Substitutions in a minibinder against an Aquiflexum DUF2147 protein

The target is a DUF2147 domain-containing protein from Aquiflexum.

Target sequence: MKTLTMISIFLLSSISLKAQESILGHWNTGQENTVIEIKETDGKMEGRIISSDHPKAPLGKLILKELRREENLLKGKLYSPKFDKWFDASFSQQSNDCEVTIKVGWVERKVNWTKLQ

Starting binder, the first reference: NPYYETEVDSLAFYAEKFEELLAEYVRRHGVSEEEIERLRQKFKELLREYPSAEEAFEEFKKYLAQ

The two are predicted to dock like this:
């Protein structure tokens, strides 16, 4: 009983940490090899551009903010440099792929980000 | 490429282009609200089917020209 209970608690804790950590890390957006780092700082999960093949990519720029779990999805806001606006997005991760749903008014598009490392 | 554009920029830009095109189409043809909604659903479908918002919009323009 005690040994099984301790193993079960440990496994549940590990699963919870992996789910949270699995969105953290480096993500290739599939566009110009632009890589976003999602990390937690002071309890906030945010994403910044850390590399890109595009010479004008704003390295270090905050482009994902307010990332949090709502029900079965991660939700946040993505930055539009062209319009200087933040748009709603949701994130559905399966292994090293993340389906990012970008929402602009009544339309949306799904794009894929690939986890590096 | 002198401009840095994201998928968010592209979607926002072509969503605006769609609204402009639709408004012009409605002014010229006087379509019903049901037709407007059908055209909006067509654009949503194209956004799911094509690899970019630009390509979806170009296909929508072809659809309207028929």

All structures and outcomes here are computed predictions, plausible but unconfirmed by measurement.

1. Problem: In the binder, Asn1 has no steady contact, Ala15 grazes target Val107, and Leu47 rests on target Val107 and Arg109, with a backbone hydrogen bond to the latter. How does p.Asn1Ser/p.Ala15Ser/p.Leu47Lys fare? Solution: It severely underperforms in silico and has no reliable pose. A charge replacing Leu47's nonpolar packing may be costly, but no substitution is isolated.

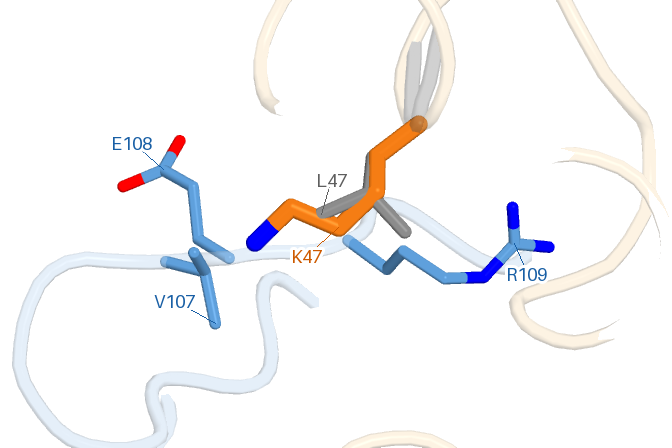
Binder p.Leu47Lys, overlaid on the reference pose (old side chain gray, new orange), with target Val107, Glu108 and Arg109 (blue). Here and below, any dashes link polar atoms that lie close in one sampled model; a bond that most other predictions lack is treated as absent in the text.

2. Problem: Ala12, in the binder's first helix, nestles against target Phe83, Phe87 and Val104. What does p.Ala12Ile do? Solution: Computed binding drops sharply, and the binder's placement becomes uncertain. A branched side chain probably does not fit here.

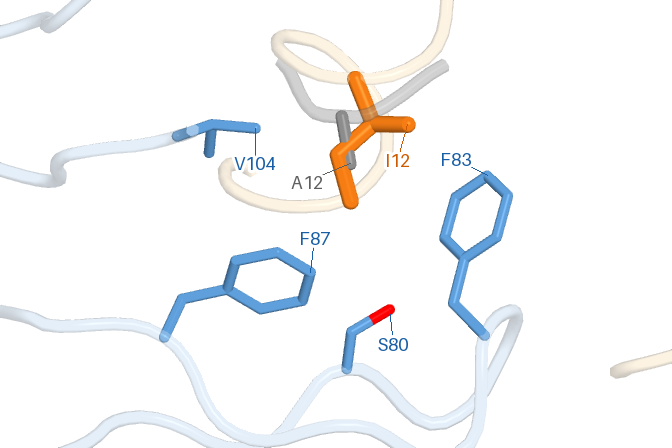
Binder p.Ala12Ile with target Phe83, Phe87 and Val104.

3. Problem: Binder Tyr3 brushes target His54, while binder Glu5 makes a backbone hydrogen bond to target Gln31 and a salt bridge to Lys82. Binder Leu11 contacts target Ile102, Val104, Val107, Glu108 and Arg109. What follows from p.Tyr3Ser/p.Glu5His/p.Leu11Ile? Solution: The candidate is predicted to be very damaging. Ser3 still brushes His54, His5 loses both bonds, and Ile11 leaves Val107 and Glu108. These losses may outweigh new packing of binder Phe13 on target Lys82 and binder Ala15 on target Val107.

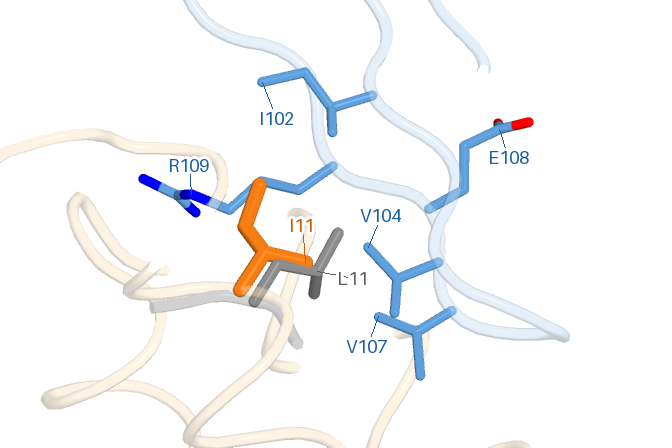
Binder p.Leu11Ile with target Ile102, Val104, Val107 and Arg109.

4. Problem: Binder Tyr3 skims target His54, and Arg40 and Lys44, in the binder's second helix, lean on target Trp106. How does p.Tyr3Glu/p.Arg40Lys/p.Lys44Gln compare? Solution: It outperforms the reference in silico and replaces it. Glu3 forms a salt bridge with target Lys56, Lys40 keeps Trp106, and Gln44 lies against target Glu108, hydrogen-bonding to its backbone. The new polar contacts plausibly outweigh lost packing of binder Leu11 on Glu108 and binder Leu47 on target Arg109, though no single substitution can be credited.

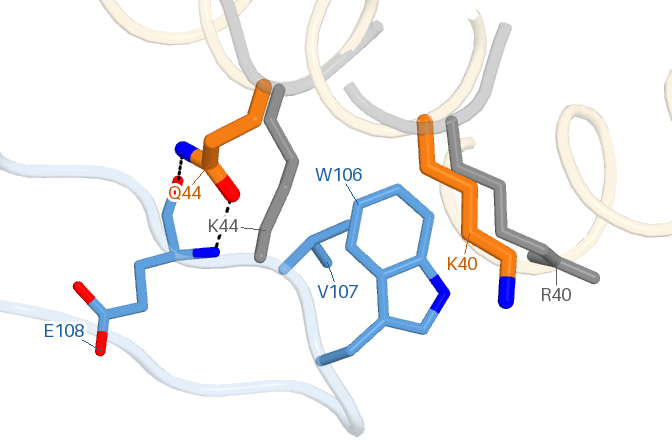
Binder p.Arg40Lys/p.Lys44Gln with target Trp106, Val107 and Glu108.

5. Problem: Binder Ala12 meets target Phe83, Phe87 and Val104, binder Glu16 grazes Phe83, and binder Glu19 hydrogen-bonds to target Trp106. What about p.Ala12Leu/p.Glu16Met/p.Glu19Lys? Solution: Computed binding falls steeply. Leu12 keeps alanine's partners, but Met16 and Lys19 find no lasting contact. Binder Phe13 leaves Phe83, while binder Tyr4 and Glu5 gain packing on target Pro81 and Lys82, respectively. Crowding at position 12 and the lost hydrogen bond may both contribute.

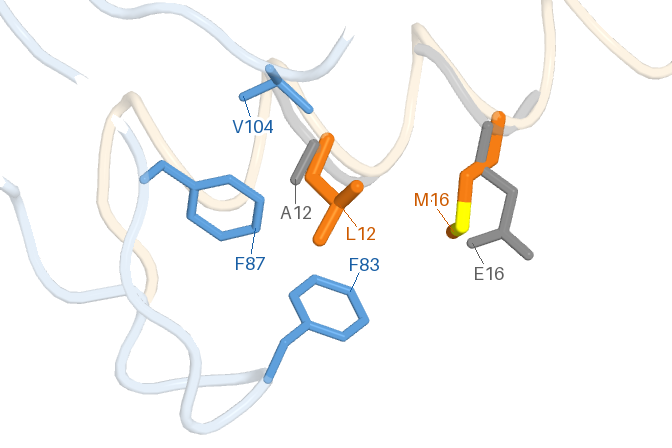
Binder p.Ala12Leu/p.Glu16Met with target Phe83, Phe87 and Val104.

6. Problem: In the binder's opening loop, Glu3 pairs with target Lys56, Tyr4 covers target Ile49, His54, Lys56, Ala57 and Pro58, and Thr6 meets target Pro81. How does p.Glu3Phe/p.Tyr4Ser/p.Thr6Ser perform? Solution: It underperforms in silico. Phe3 takes over most of Tyr4's patch and adds target Thr34, Ser4 moves to target Lys82, and Ser6 only skims target Gln31 and Pro81. The loop apparently shifts without making up for the lost salt bridge and packing.

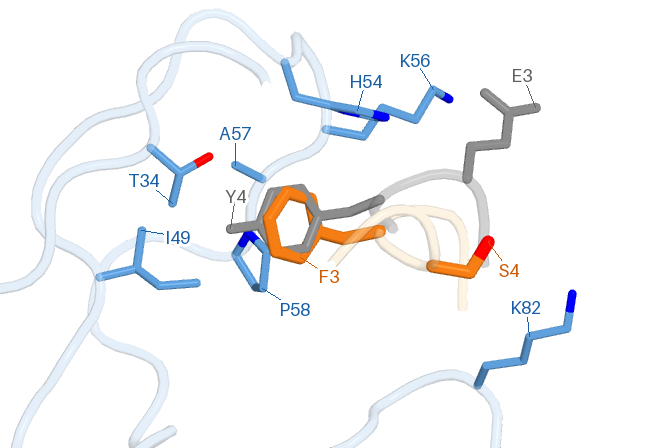
Binder p.Glu3Phe/p.Tyr4Ser, with the old binder overlaid on the new pose, near target Ile49, His54, Lys56 and Lys82.

7. Problem: Binder Tyr4 occupies that same target patch around Ile49 and His54. What does p.Tyr4Leu do alone? Solution: It is predicted to be tolerated, without gain, so the reference stays. Leu4 contacts target Glu32, Thr34, His54 and Ala57, with a backbone hydrogen bond to His54, while binder Thr6 leaves target Pro81. Another sizeable hydrophobic residue can seemingly find comparable packing.

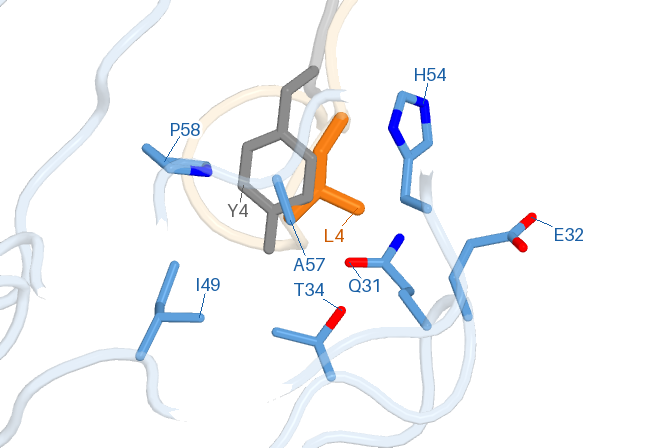
Binder p.Tyr4Leu with target Glu32, Thr34, Ile49, His54 and Ala57.

8. Problem: Binder Leu11 sits among target strand residues Ile102, Val104, Val107 and Arg109. What is expected of p.Leu11Tyr? Solution: Computed binding goes far down, and no dependable pose emerges. The rigid, polar-tipped ring is probably too large for this mostly nonpolar site.

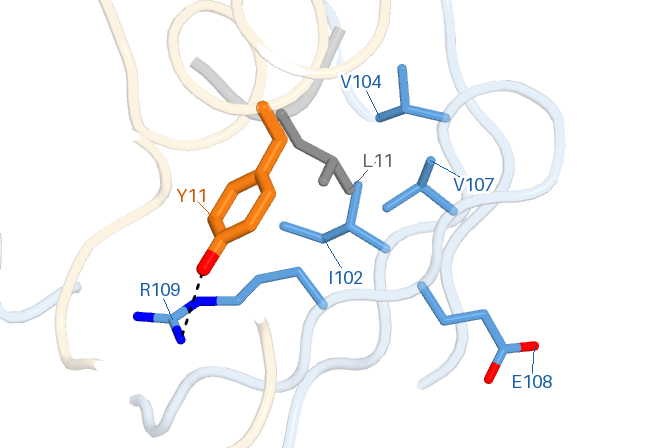
Binder p.Leu11Tyr with target Ile102, Val104, Val107 and Arg109.

9. Problem: Binder Glu19 hydrogen-bonds to target Trp106. How does p.Glu19Tyr fare? Solution: The substitution is predicted to be damaging. Tyr19, like Lys19 earlier, makes no stable contact, suggesting that a carboxylate better suits the tryptophan's ring NH.

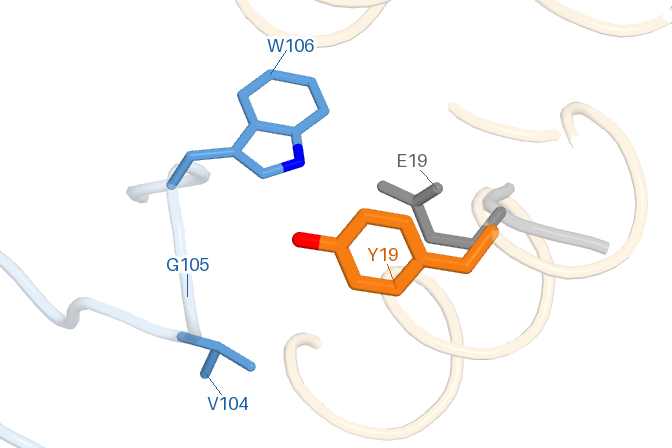
Binder p.Glu19Tyr with target Val104, Gly105 and Trp106.

10. Problem: Ala15, in the binder's first helix, scarcely reaches target Val104 and Val107. What happens with p.Ala15Lys? Solution: Computed binding goes up, and this candidate becomes the reference. Lys15 lies against target Val104, Trp106 and Val107, and binder Leu11 regains target Glu108. Lysine's long hydrocarbon stem likely covers the nonpolar surface while its charge stays in water.

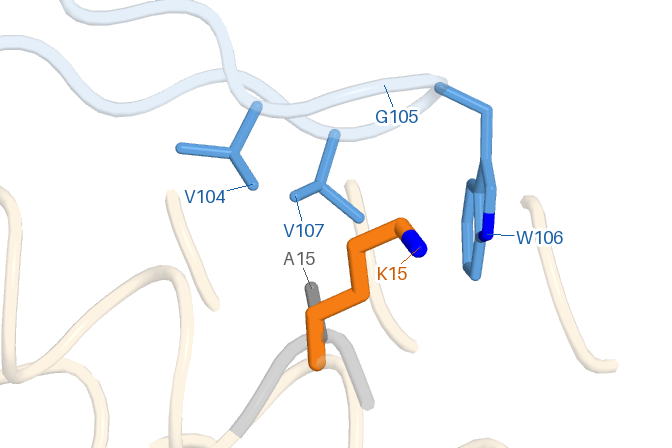
Binder p.Ala15Lys with target Val104, Trp106 and Val107.

11. Problem: Binder loop residue Pro51 makes a backbone hydrogen bond to target Arg109. What does p.Pro51Glu change? Solution: Computed binding holds level, and Pro51 stays. Glu51 keeps the bond without adding a salt bridge, so the backbone seems to be what counts.

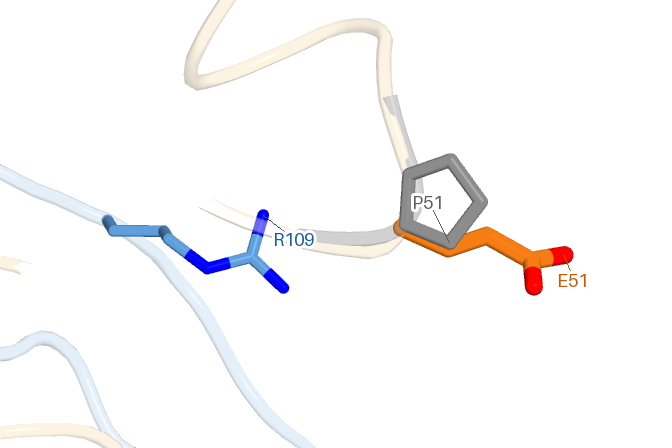
Binder p.Pro51Glu with target Arg109.

12. Problem: Binder Asn1 now touches target Pro55 and makes a backbone hydrogen bond to target Lys56. How does p.Asn1Tyr compare? Solution: It roughly ties in silico and is not retained. Tyr1 makes the same contacts, its ring apparently adding little.

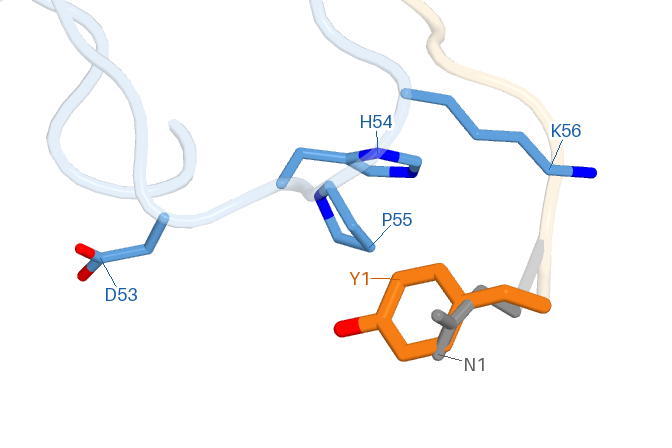
Binder p.Asn1Tyr with target Pro55 and Lys56.

13. Problem: The backbone of binder loop residue Tyr50 hydrogen-bonds to target Arg109. What follows from p.Tyr50Ile? Solution: It is predicted to be neutral, and the reference stands. Ile50 preserves the bond, which presumably needs no aromatic ring.

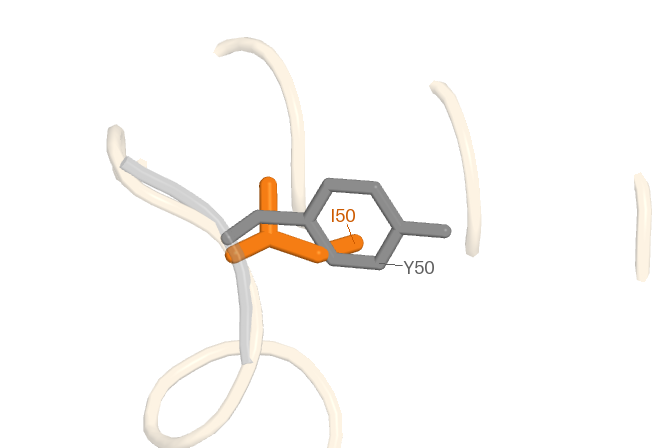
Binder p.Tyr50Ile, with no target residue near enough to draw.

14. Problem: Binder Glu3 pairs with target Lys56, binder Leu11 fills the site around target Ile102 and Val107, and binder Pro51 bonds to target Arg109. What about p.Glu3Trp/p.Leu11Trp/p.Pro51Asp? Solution: The candidate underperforms badly in silico and cannot be placed with confidence. Given the tyrosine result, crowding by Trp11 is a likely cause, though losing Glu3 may contribute.

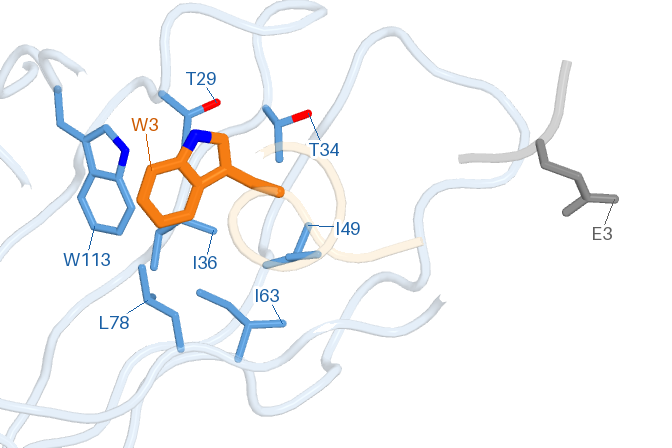
Binder p.Glu3Trp, overlaid on the reference pose, with target Thr34, Ile36, Ile49 and Trp113.

15. Problem: Ala53, in the binder's third helix, lightly touches target Arg109. What does p.Ala53Val do? Solution: Computed binding is essentially unchanged, so Ala53 remains. Val53 settles against Arg109, but this contact seems too peripheral to matter.

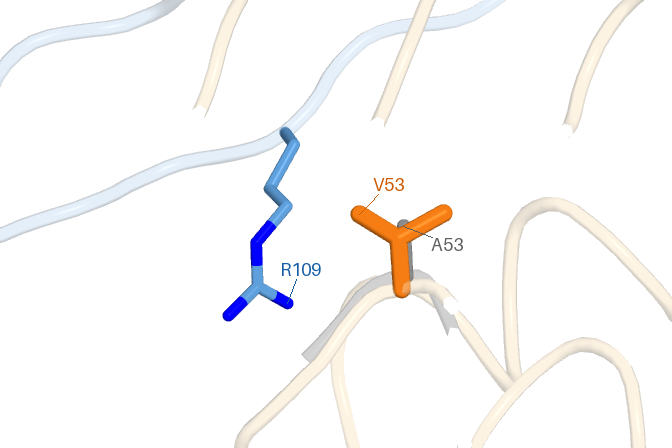
Binder p.Ala53Val with target Arg109.

16. Problem: Binder Glu7 and Leu47 rest on target Val111 and Val107 and make backbone hydrogen bonds to target Gln31 and Arg109, respectively. Binder Lys15 covers target Val104, Trp106 and Val107. How does p.Glu7Asp/p.Lys15Ser/p.Leu47Phe perform? Solution: It is predicted to be strongly damaging. Asp7 adds packing and a hydrogen bond at Gln31, Phe47 keeps leucine's contacts, and binder Phe43 gains Trp106. However, Ser15 only grazes Val104 and Val107, binder Glu5 loses Gln31, and binder Leu11 loses target Glu108. Removing Lys15 probably explains part of the drop, but the other substitutions may share responsibility.

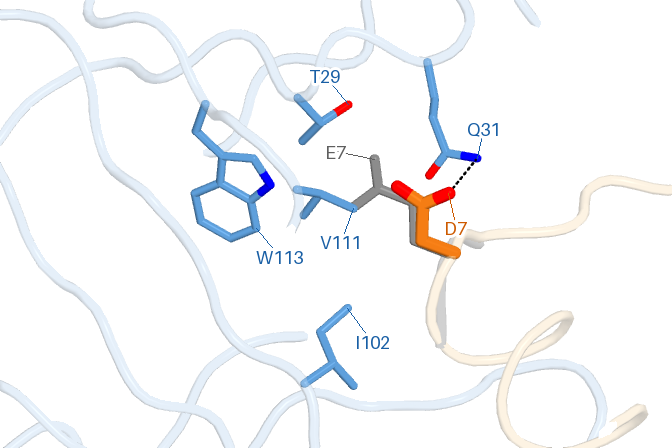
Binder p.Glu7Asp with target Gln31, Ile102 and Val111.

17. Problem: Binder Phe13 lies against target Phe83. What is the effect of p.Phe13Glu? Solution: It is predicted to be tolerated, with no advantage, and is not adopted. Glu13 still contacts Phe83 and forms a salt bridge with target Lys82, perhaps offsetting the lost ring.

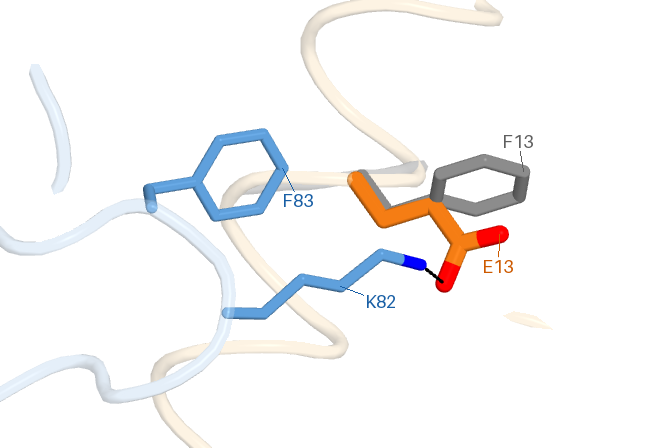
Binder p.Phe13Glu with target Lys82 and Phe83.

18. Problem: Val8, in the binder's first helix, contacts target Leu78, Ser80, Phe87 and Ile102. How does p.Val8Trp fare? Solution: It performs about equally in silico, and Val8 stays. Trp8 additionally reaches target Ile63, Tyr79 and Trp113, hydrogen-bonding to Tyr79's backbone, and binder Phe43 gains target Trp106. Binder Thr6 and Gln44 lose packing on target Pro81 and Glu108, respectively, which may cancel those gains.

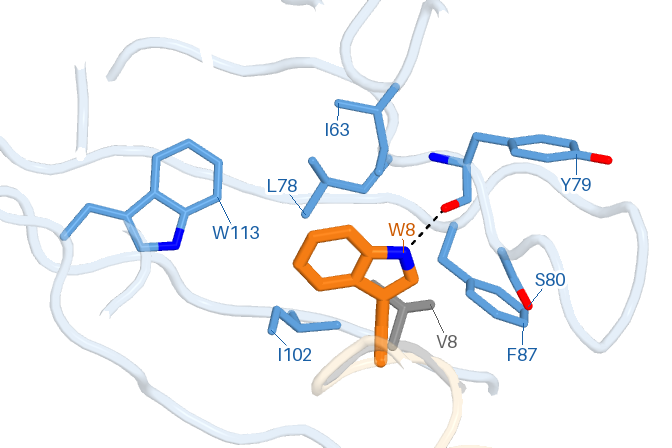
Binder p.Val8Trp with target Ile63, Leu78, Tyr79, Phe87 and Trp113.

The best design in silico carries p.Tyr3Glu/p.Ala15Lys/p.Arg40Lys/p.Lys44Gln: NPEYETEVDSLAFYKEKFEELLAEYVRRHGVSEEEIERLKQKFQELLREYPSAEEAFEEFKKYLAQ

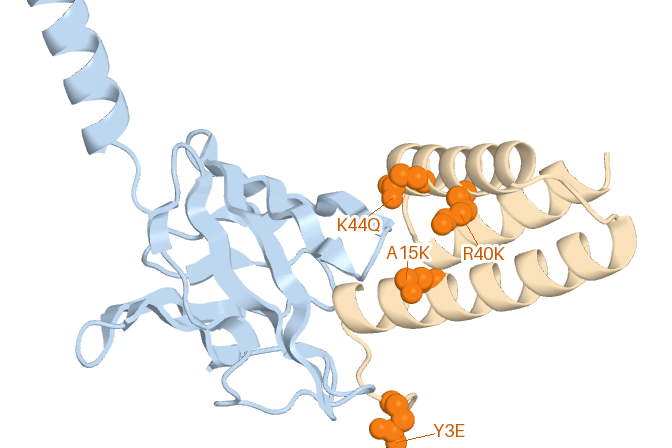
The final complex, with the target pale blue, the binder pale orange and side chains that differ from the start as orange spheres.

The predictions favor a binder whose first helix fits the target's hydrophobic surface closely, with leucine at 11, a small alanine at 12 and the long stem of lysine at 15. Position 8 has more room, accepting valine or tryptophan, and loop position 4 accepts tyrosine or leucine. Around this core, they favor binder Glu19 for target Trp106 and, as a set, binder Glu3, Lys40 and Gln44, facing target Lys56, Trp106 and Glu108. Binder positions 1, 13, 50, 51 and 53 tolerate the single substitutions tried. The predictions argue against extra bulk at 12, aromatic rings at 11 and loss of the carboxylate at 19. Serine at 4 or 15 and lysine at 47 also look risky, although that evidence comes only from combined substitutions.